A lysine on the loop between two strands marks one edge of the binding site on this target, an HTH arsR-type domain-containing protein from Bacillota. The rest of the site spreads across those strands and the neighboring helices. The binder is a helical minibinder of 71 residues.

Target sequence: MPKNETIDHEALIKSVSAALPPEETIDLMTNMLKTFGDKTRAKILYALFESELRVLDIASILNMSQSSVSHQLRALKEAKLVKNRKVGKEVIYSLADEHIIRIFRLVLEHVTESNYLK

Starting binder: MTLEEALELLADEGSEEAILAWEFYMSLKEQGLSTEQAEEEFEAFKKQFADDPEAVELARSVFERAKEALQ

Co-folded model of the target and the binder:
């Protein structure tokens, strides 16, 4: 058996198969990515990447109604991409955590490489 | 207790619905909307809860009380 000189694809298949996440985890990953891929939601995420904001601030920045922005933020919050908190009388939105901030930064850096901007 | 005070207390407890209701109420106060404009915003806000009739009714109750407070 030439084990040492060739790739053992049967063993590789077993190893990779065992490393796959459960279906529930894959569902969570794909739902997050689908939510992330919406143009309007990406603009909201960009605004929040720059600063914490109220709904009315985001609405003004993007020239959208308050209710349209609230709808988008609810979807983003359900997808764990943003969070909110009440500070005094204001409700402030931000990116959910450092992982989301790093993911967004990497996507932005990747798409601004010369390969994509040509 | 006023409606504003009740909404603020509920939002301080942190439930998502209470925070959204508070945000909606404060947005109406800040924007100074006419009754007609507030009705438009309420219809759009209601769509956020289209799958949950109890949430739609809560949002309606908040909107009606906020509209009264703006008079």
């Amino acid at each position: 058996m030439p084990k040492n000189e060739t790739i053992d694809h049967e063993a590789l298949i077993k190893s990779v198969s065992a490393a796959l996440p459960p279906e529930e985890t894959i569902d969570l990953m794909t739902n997050m990515l689908k939510t992330f891929g919406d143009k309007t939601r990406a603009k909201i995420l960009y605004a929040l990447f720059e600063s914490e904001l109220r709904v009315l601030d985001i609405a003004s920045i993007l020239n959208m109604s308050q209710s349209s922005v609230s709808h988008q933020l609810r979807a983003l919050k359900e997808a764990k991409l943003v969070k909110n908190r009440k500070v005094g009388k204001e409700v402030i939105y931000s990116l959910a955590d450092e992982h989301i901030i790093r993911i967004f930064r990497l996507v932005l850096e990747h798409v601004t490489e010369s390969n994509y901007l040509k | 207790m006023t409606l504003e005070e009740a909404l603020e207390l509920l939002a301080d407890e942190g439930s998502e619905e209470a925070i959204l209701a508070w945000e909606f109420y404060m947005s109406l106060k800040e924007q100074g909307l006419s009754t007609e404009q507030a009705e438009e915003e309420f219809e759009a806000f209601k769509k956020q809860f289209a799958d949950d009739p109890e949430a739609v009714e809560l949002a309606r109750s908040v909107f009606e009380r906020a509209k009264e407070a703006l008079q």

All structures and shifts in binding described here are computed, not measured. Each trial changes the current lead, the best binder so far, which at first is the starting design.

## Trial 1: positions 23 and 27

The binder's Glu23 packs against target Val55, Val91 and Tyr93 and hydrogen-bonds to that tyrosine, while its Ser27 touches target Leu56 and Gln66. Would E23D with S27R make a better binder?

Result: No, a worse one is predicted, with no reliable docked position. Aspartate may fall short of Tyr93, or arginine may crowd its neighbors; the pair cannot tell us which.

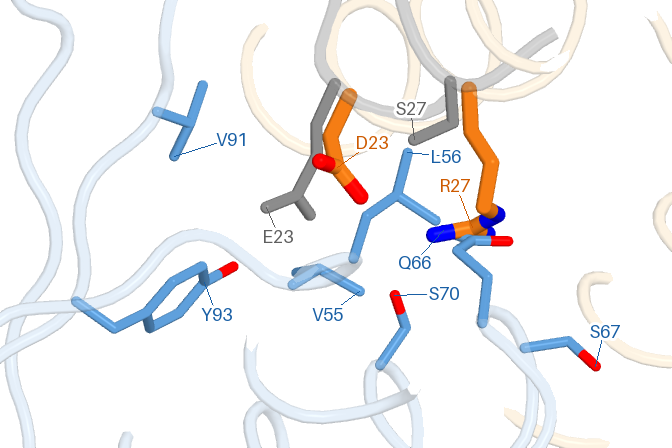
E23D and S27R overlaid on the earlier pose near target Leu56, Gln66 and Tyr93, with old side chains gray, new ones orange and target residues blue. In every panel, a dashed line is a polar contact in that particular model; the description keeps to bonds found in a majority of the models.

## Trial 2: position 26

The binder's Met26 rests against target Lys89. Will M26R let it engage the target more strongly?

Result: Yes, far more strongly in the prediction, and this becomes the current lead. Arg26 still packs on Lys89 and adds a salt bridge to target Glu90. Elsewhere, binder Phe45 meets target Ser67 and Gln48 gains a backbone hydrogen bond to target His71, though binder Glu30 now lies near the like-charged Glu90. A polar side chain may suit this charged edge better than methionine; the bridge need not be the cause.

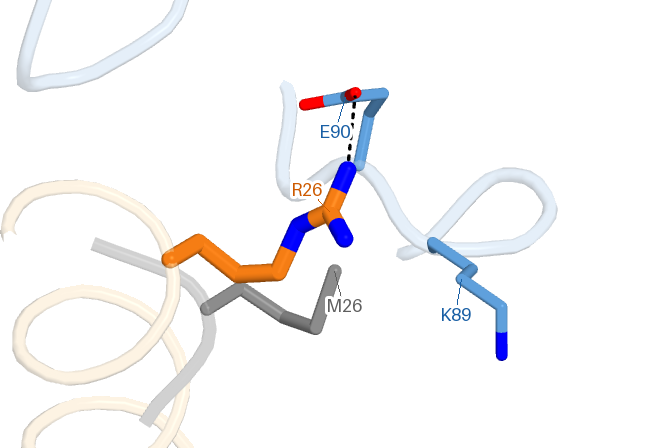
M26R beside target Lys89 and Glu90.

## Trial 3: positions 8 and 30

The binder's Glu8 forms salt bridges with target Lys86 and Lys89. Its Glu30 pairs with target Arg54, touches Leu56 and sits near Glu90. Does E8R with E30S gain or lose affinity?

Result: It loses a great deal of predicted affinity, and its placement is uncertain. Both changes remove an acid facing basic residues, and Arg8 probably adds repulsion, but their shares cannot be separated.

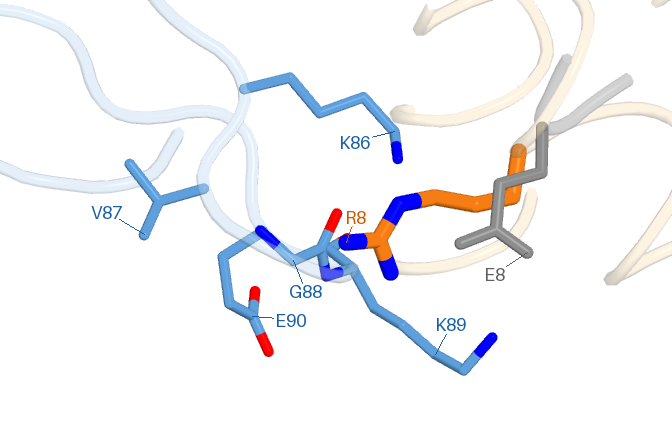
E8R overlaid on the earlier pose beside target Lys86 and Lys89.

## Trial 4: position 49

The binder's Phe49 lies against target Ser70, His71 and Arg74. Does F49L give the target a stronger partner?

Result: No, a much weaker one is predicted, without a dependable pose. Leucine is also hydrophobic, so the loss suggests that this patch needs the ring's broad, flat face.

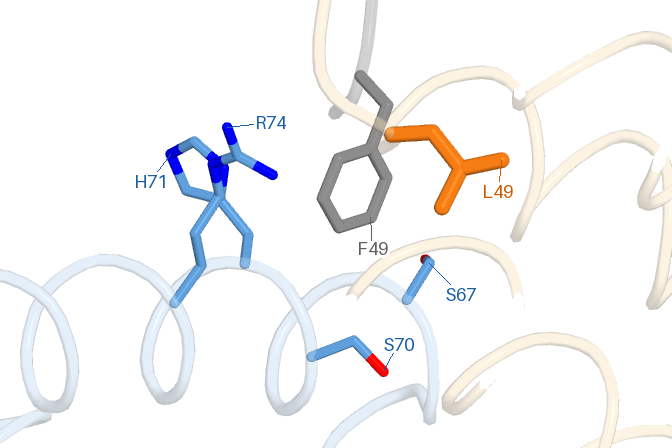
F49L near target Ser70, His71 and Arg74.

## Trial 5: position 16

Glu16, in the binder's second helix, packs against target Lys77 and forms a salt bridge with it. Would E16P improve on the current lead?

Result: No, the modelled binder is far worse and has no convincing placement. Proline gives up the charge and lacks a backbone amide hydrogen, so it may also disturb the helix.

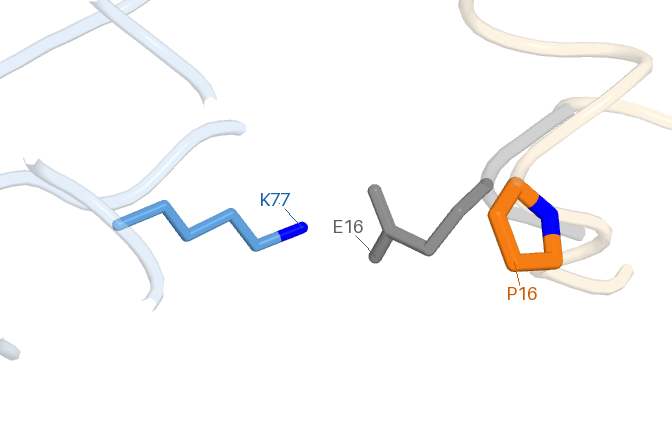
E16P overlaid on the earlier pose beside target Lys77.

## Trial 6: positions 44 and 48

The binder's Ala44 only grazes target Ser67. Its Gln48 packs on target Ser67, Ser68 and His71, hydrogen-bonding to the last two. Will A44D with Q48H strengthen the grip?

Result: Yes, a stronger grip is predicted, and both changes enter the current lead. Asp44 hydrogen-bonds to target Ser65. His48 keeps the packing on Ser68 and His71 and the backbone bond to His71, but loses glutamine's side-chain bonds. The new serine bond or the ring's fit could explain the gain; neither change is tested alone.

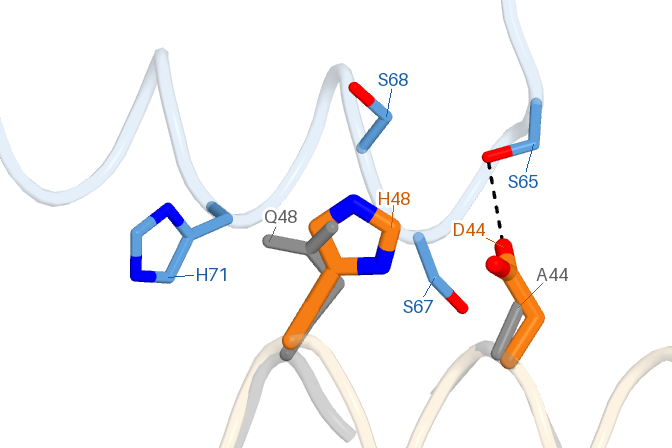
A44D and Q48H near target Ser65, Ser67, Ser68 and His71.

## Trial 7: position 26

The binder's Arg26 packs on target Lys89 and pairs with Glu90, close to the like-charged Arg54. Is affinity gained or lost with R26E?

Result: Neither, by prediction, so Arg26 stays. Glu26 loses the salt bridge and only brushes Lys89, which argues against that bridge being essential. With both charges nearby on the target, this position may accept either sign.

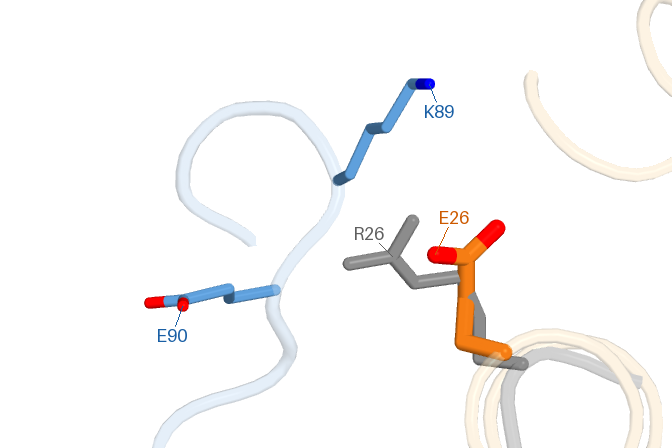
R26E beside target Lys89 and Glu90.

## Trial 8: position 45

The binder's Phe45 sits against target Ser67. Does F45Y offer the target a stronger partner?

Result: No, the computed partner is much weaker. Tyr45 touches the same serine, so the contacts do not explain the drop. Perhaps the added hydroxyl is awkward to bury.

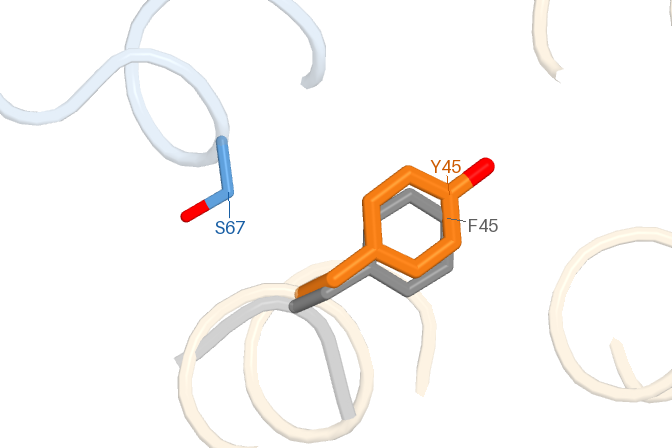
F45Y beside target Ser67.

## Trial 9: position 27

The binder's Ser27 nestles against target Leu56 and Gln66. Would S27D yield a better binder?

Result: No, a far worse one is expected. Asp27 keeps the same neighbors, but a charge pressed against leucine probably sheds water without finding a partner in return.

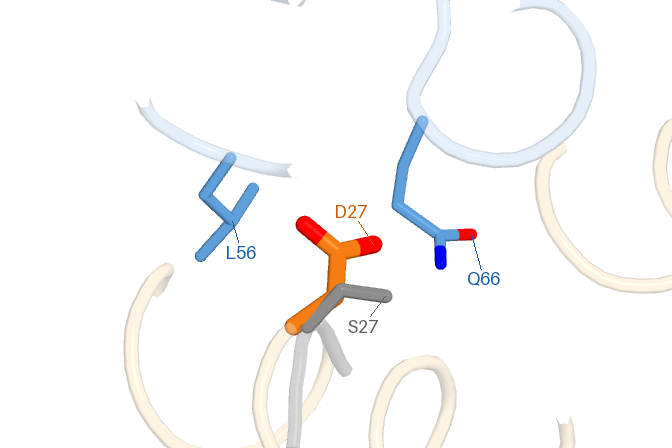
S27D between target Leu56 and Gln66.

## Trial 10: position 11

Ala11, in the binder's first helix, touches target Lys86. Will A11V make the binder hold on more strongly?

Result: Yes, more strongly in the model, and Val11 joins the current lead. Valine packs on the same lysine, plausibly covering more of its hydrocarbon stem. Binder Glu8 now packs there too and Glu23 gains a hydrogen bond to target Ser70, while Ile19 and Glu23 ease away from target Val91.

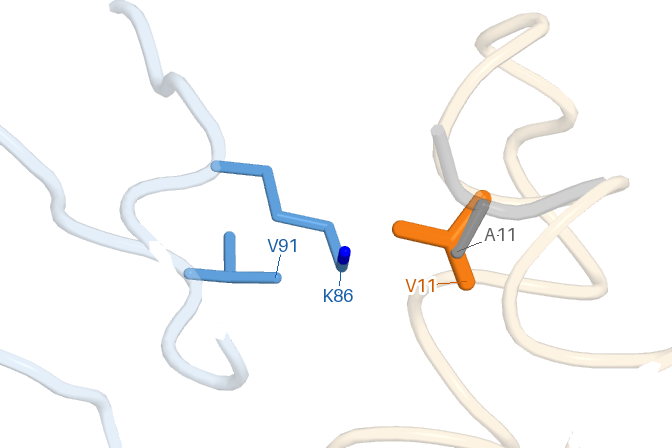
A11V with target Lys86 and Val91.

## Trial 11: position 23

The binder's Glu23 now packs on target Val55 and Tyr93 and hydrogen-bonds to Ser70 and Tyr93. Does E23L gain or lose affinity?

Result: It loses predicted affinity. Leu23 packs on Val55, Val91 and Tyr93, and binder His48 picks up target Ser67, but leucine cannot bond to the hydroxyls. Those bonds seem worth more than extra packing.

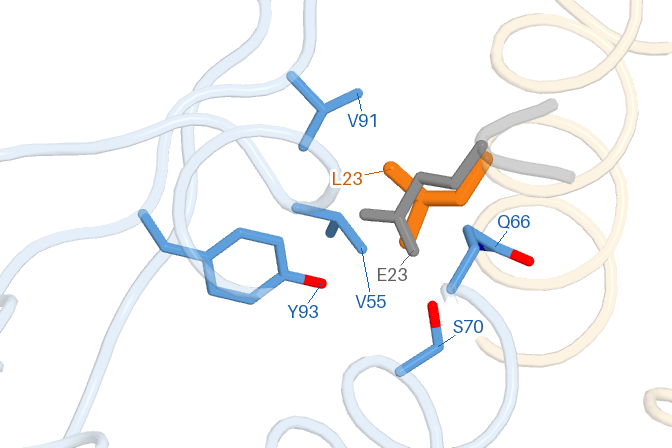
E23L among target Val55, Ser70, Val91 and Tyr93.

## Trial 12: positions 9 and 19

The binder's Leu9 has no lasting contact with the target, and its Ile19 skims target Lys77, Asn84, Val91 and Tyr93. Does L9A with I19V make a stronger partner?

Result: No, an equivalent one is predicted, and neither change is kept. Ala9 stays clear of the target, Val19 no longer reaches Lys77, and binder His48 gains packing on target Ser67. Both trimmed side chains apparently contribute little.

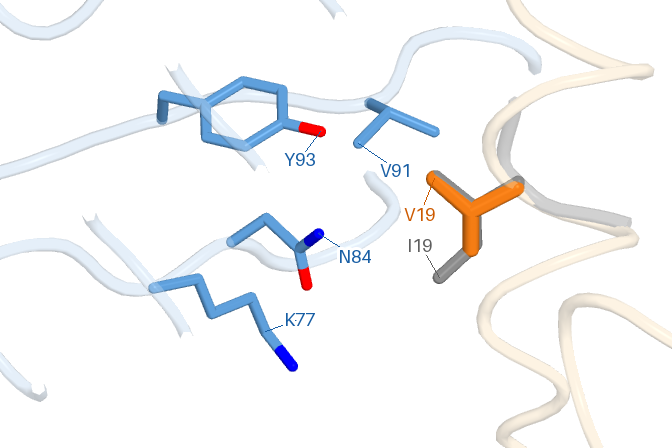
I19V near target Lys77, Asn84, Val91 and Tyr93.

## Trial 13: position 19

The current lead still has Ile19 in light contact with those target residues. Would I19V alone give a better binder?

Result: No, the modelled binder is equivalent, so Ile19 remains. Val19 again just brushes Asn84, Val91 and Tyr93. This suggests that the previous tie did not hide a gain cancelled by a loss.

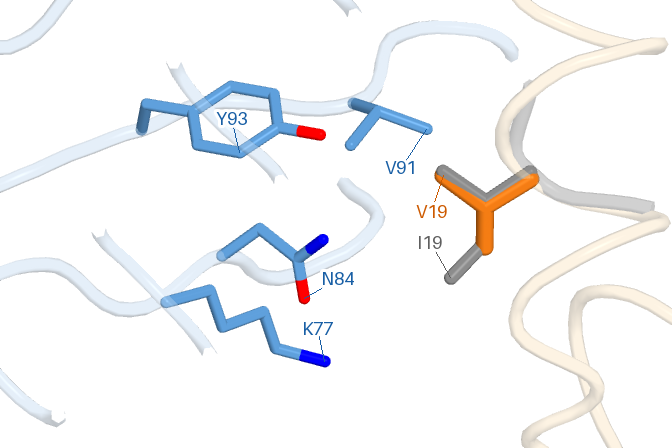
I19V alone, with target Lys77, Asn84, Val91 and Tyr93.

## Trial 14: positions 23 and 24

The binder's Glu23 bonds to target Ser70 and Tyr93, while its Phe24 lightly touches target Gln66 and Ser67. Will E23G with F24L tighten the interaction?

Result: No, it is predicted to be far weaker. Both new residues merely graze Gln66. Binder Arg26 stops packing on target Lys89 and Ser27 leaves target Leu56, although binder Glu4 gains a salt bridge to Lys89. Losing Glu23 probably hurts, as with leucine, and glycine can loosen a helix, but F24L may contribute.

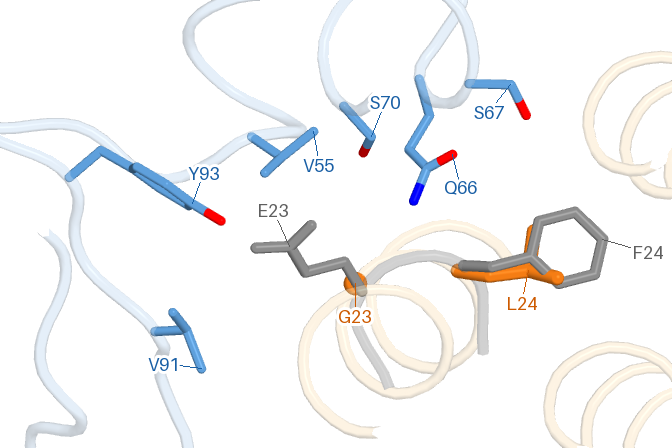
E23G and F24L near target Gln66, Ser67, Ser70 and Tyr93.

## Trial 15: positions 22 and 48

The binder's Trp22 packs on target Lys89 and hydrogen-bonds to its backbone. Its His48 lies against target Ser68 and His71. Does affinity rise or fall with W22E and H48E?

Result: Predicted affinity falls sharply, and no trustworthy pose emerges. Glutamate cannot supply tryptophan's broad surface or its hydrogen-bond donor, though a charge at position 48 could equally be responsible.

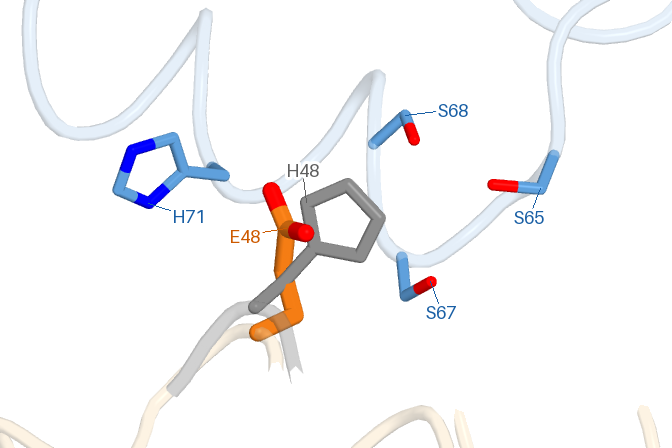
H48E near target Ser65, Ser67, Ser68 and His71.

## Trial 16: position 48

Besides packing on target Ser68 and His71, the binder's His48 makes a backbone hydrogen bond to His71. Does H48F present a stronger partner?

Result: No, a comparable one is computed, so His48 stays. Phe48 loses that bond but packs on Ser67, Ser68 and His71, and binder Glu23 regains target Val91. A ring's shape may matter more here than its polarity.

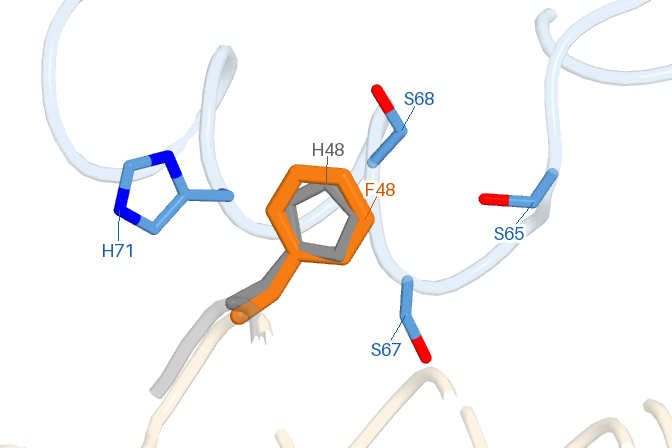
H48F near target Ser67, Ser68 and His71.

## Trial 17: position 56

Val56, in the binder's fourth helix, makes no consistent contact with the target. Would V56I produce a better binder?

Result: No, an equivalent one is expected, and valine remains. Ile56 also stays off the interface, where a conservative swap presumably has little to alter.

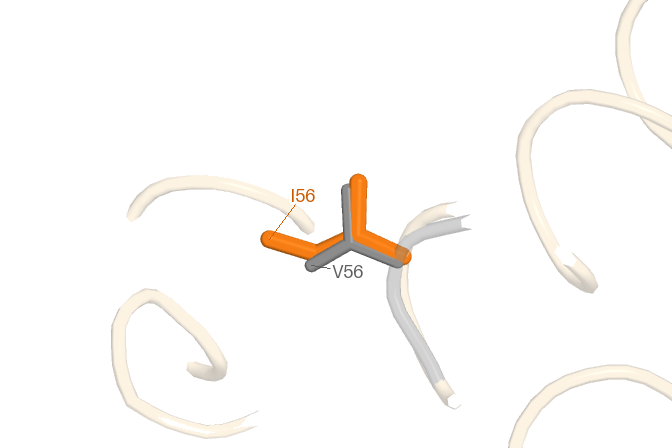
V56I, with no target residue close enough to draw.

## Trial 18: position 18

Ala18, in the binder's second helix, has no persistent target contact. Will A18G let the binder engage more strongly?

Result: No, about as strongly in the prediction, so alanine stays. Gly18 gains no contact of its own. Binder Glu4 forms a salt bridge with target Lys89 while Glu8 stops packing on target Lys86, shifts that may offset each other.

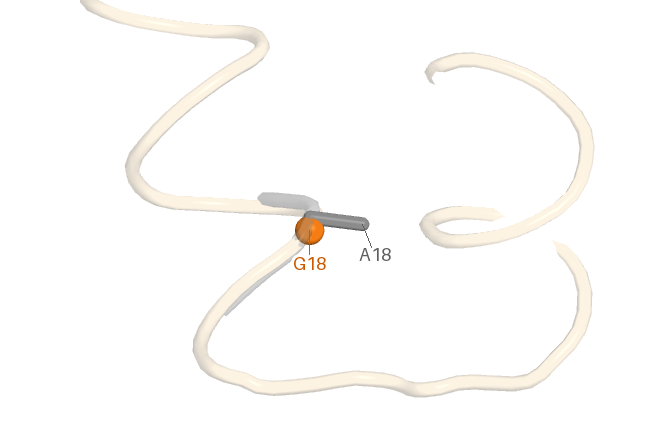
A18G, with no target residue near enough to show.

## What the target wants

The best design carries A11V, M26R, A44D and Q48H. It is predicted to bind far better than the starting design, with a confidently modelled interface.

Final binder: MTLEEALELLVDEGSEEAILAWEFYRSLKEQGLSTEQAEEEFEDFKKHFADDPEAVELARSVFERAKEALQ

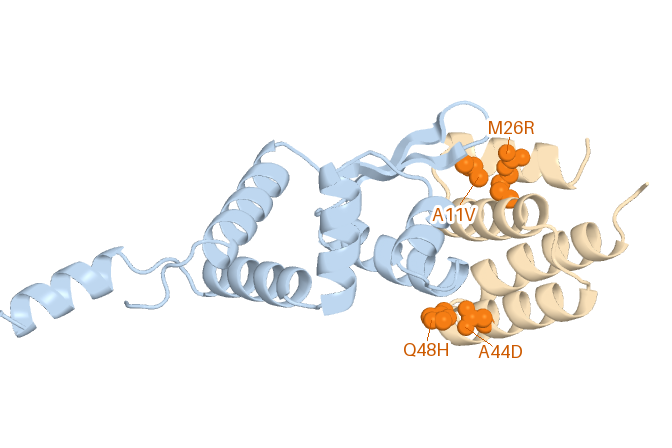
The whole final complex, with the target pale blue, the binder pale orange and side chains that differ from the start as orange spheres.

The predictions favor acids facing the target's basic residues: binder Glu8 and Asp12 at Lys86, Glu8 also at Lys89, Glu16 at Lys77, Glu30 at Arg54 and Asp52 at Arg74. None is cleanly tested for charge alone. Along the target's strands and their loop, the models prefer valine to alanine at binder position 11, retain Trp22 against Lys89, and accept either arginine or glutamate at 26.

In the center, they favor binder Glu23 reaching the hydroxyls of target Ser70 and Tyr93, with a small, neutral Ser27 beside target Leu56. Against the target helix bearing Ser67 and His71, they favor phenylalanine at binder positions 45 and 49, and Asp44 together with histidine or phenylalanine at 48. Binder positions 9, 18, 19 and 56 tolerate the changes tried.

The predictions argue against proline at 16, leucine at 23 or 49, aspartate at 27 and tyrosine at 45, and against the paired changes that strip out Glu8 and Glu30, Glu23 and Phe24, or Trp22 and His48.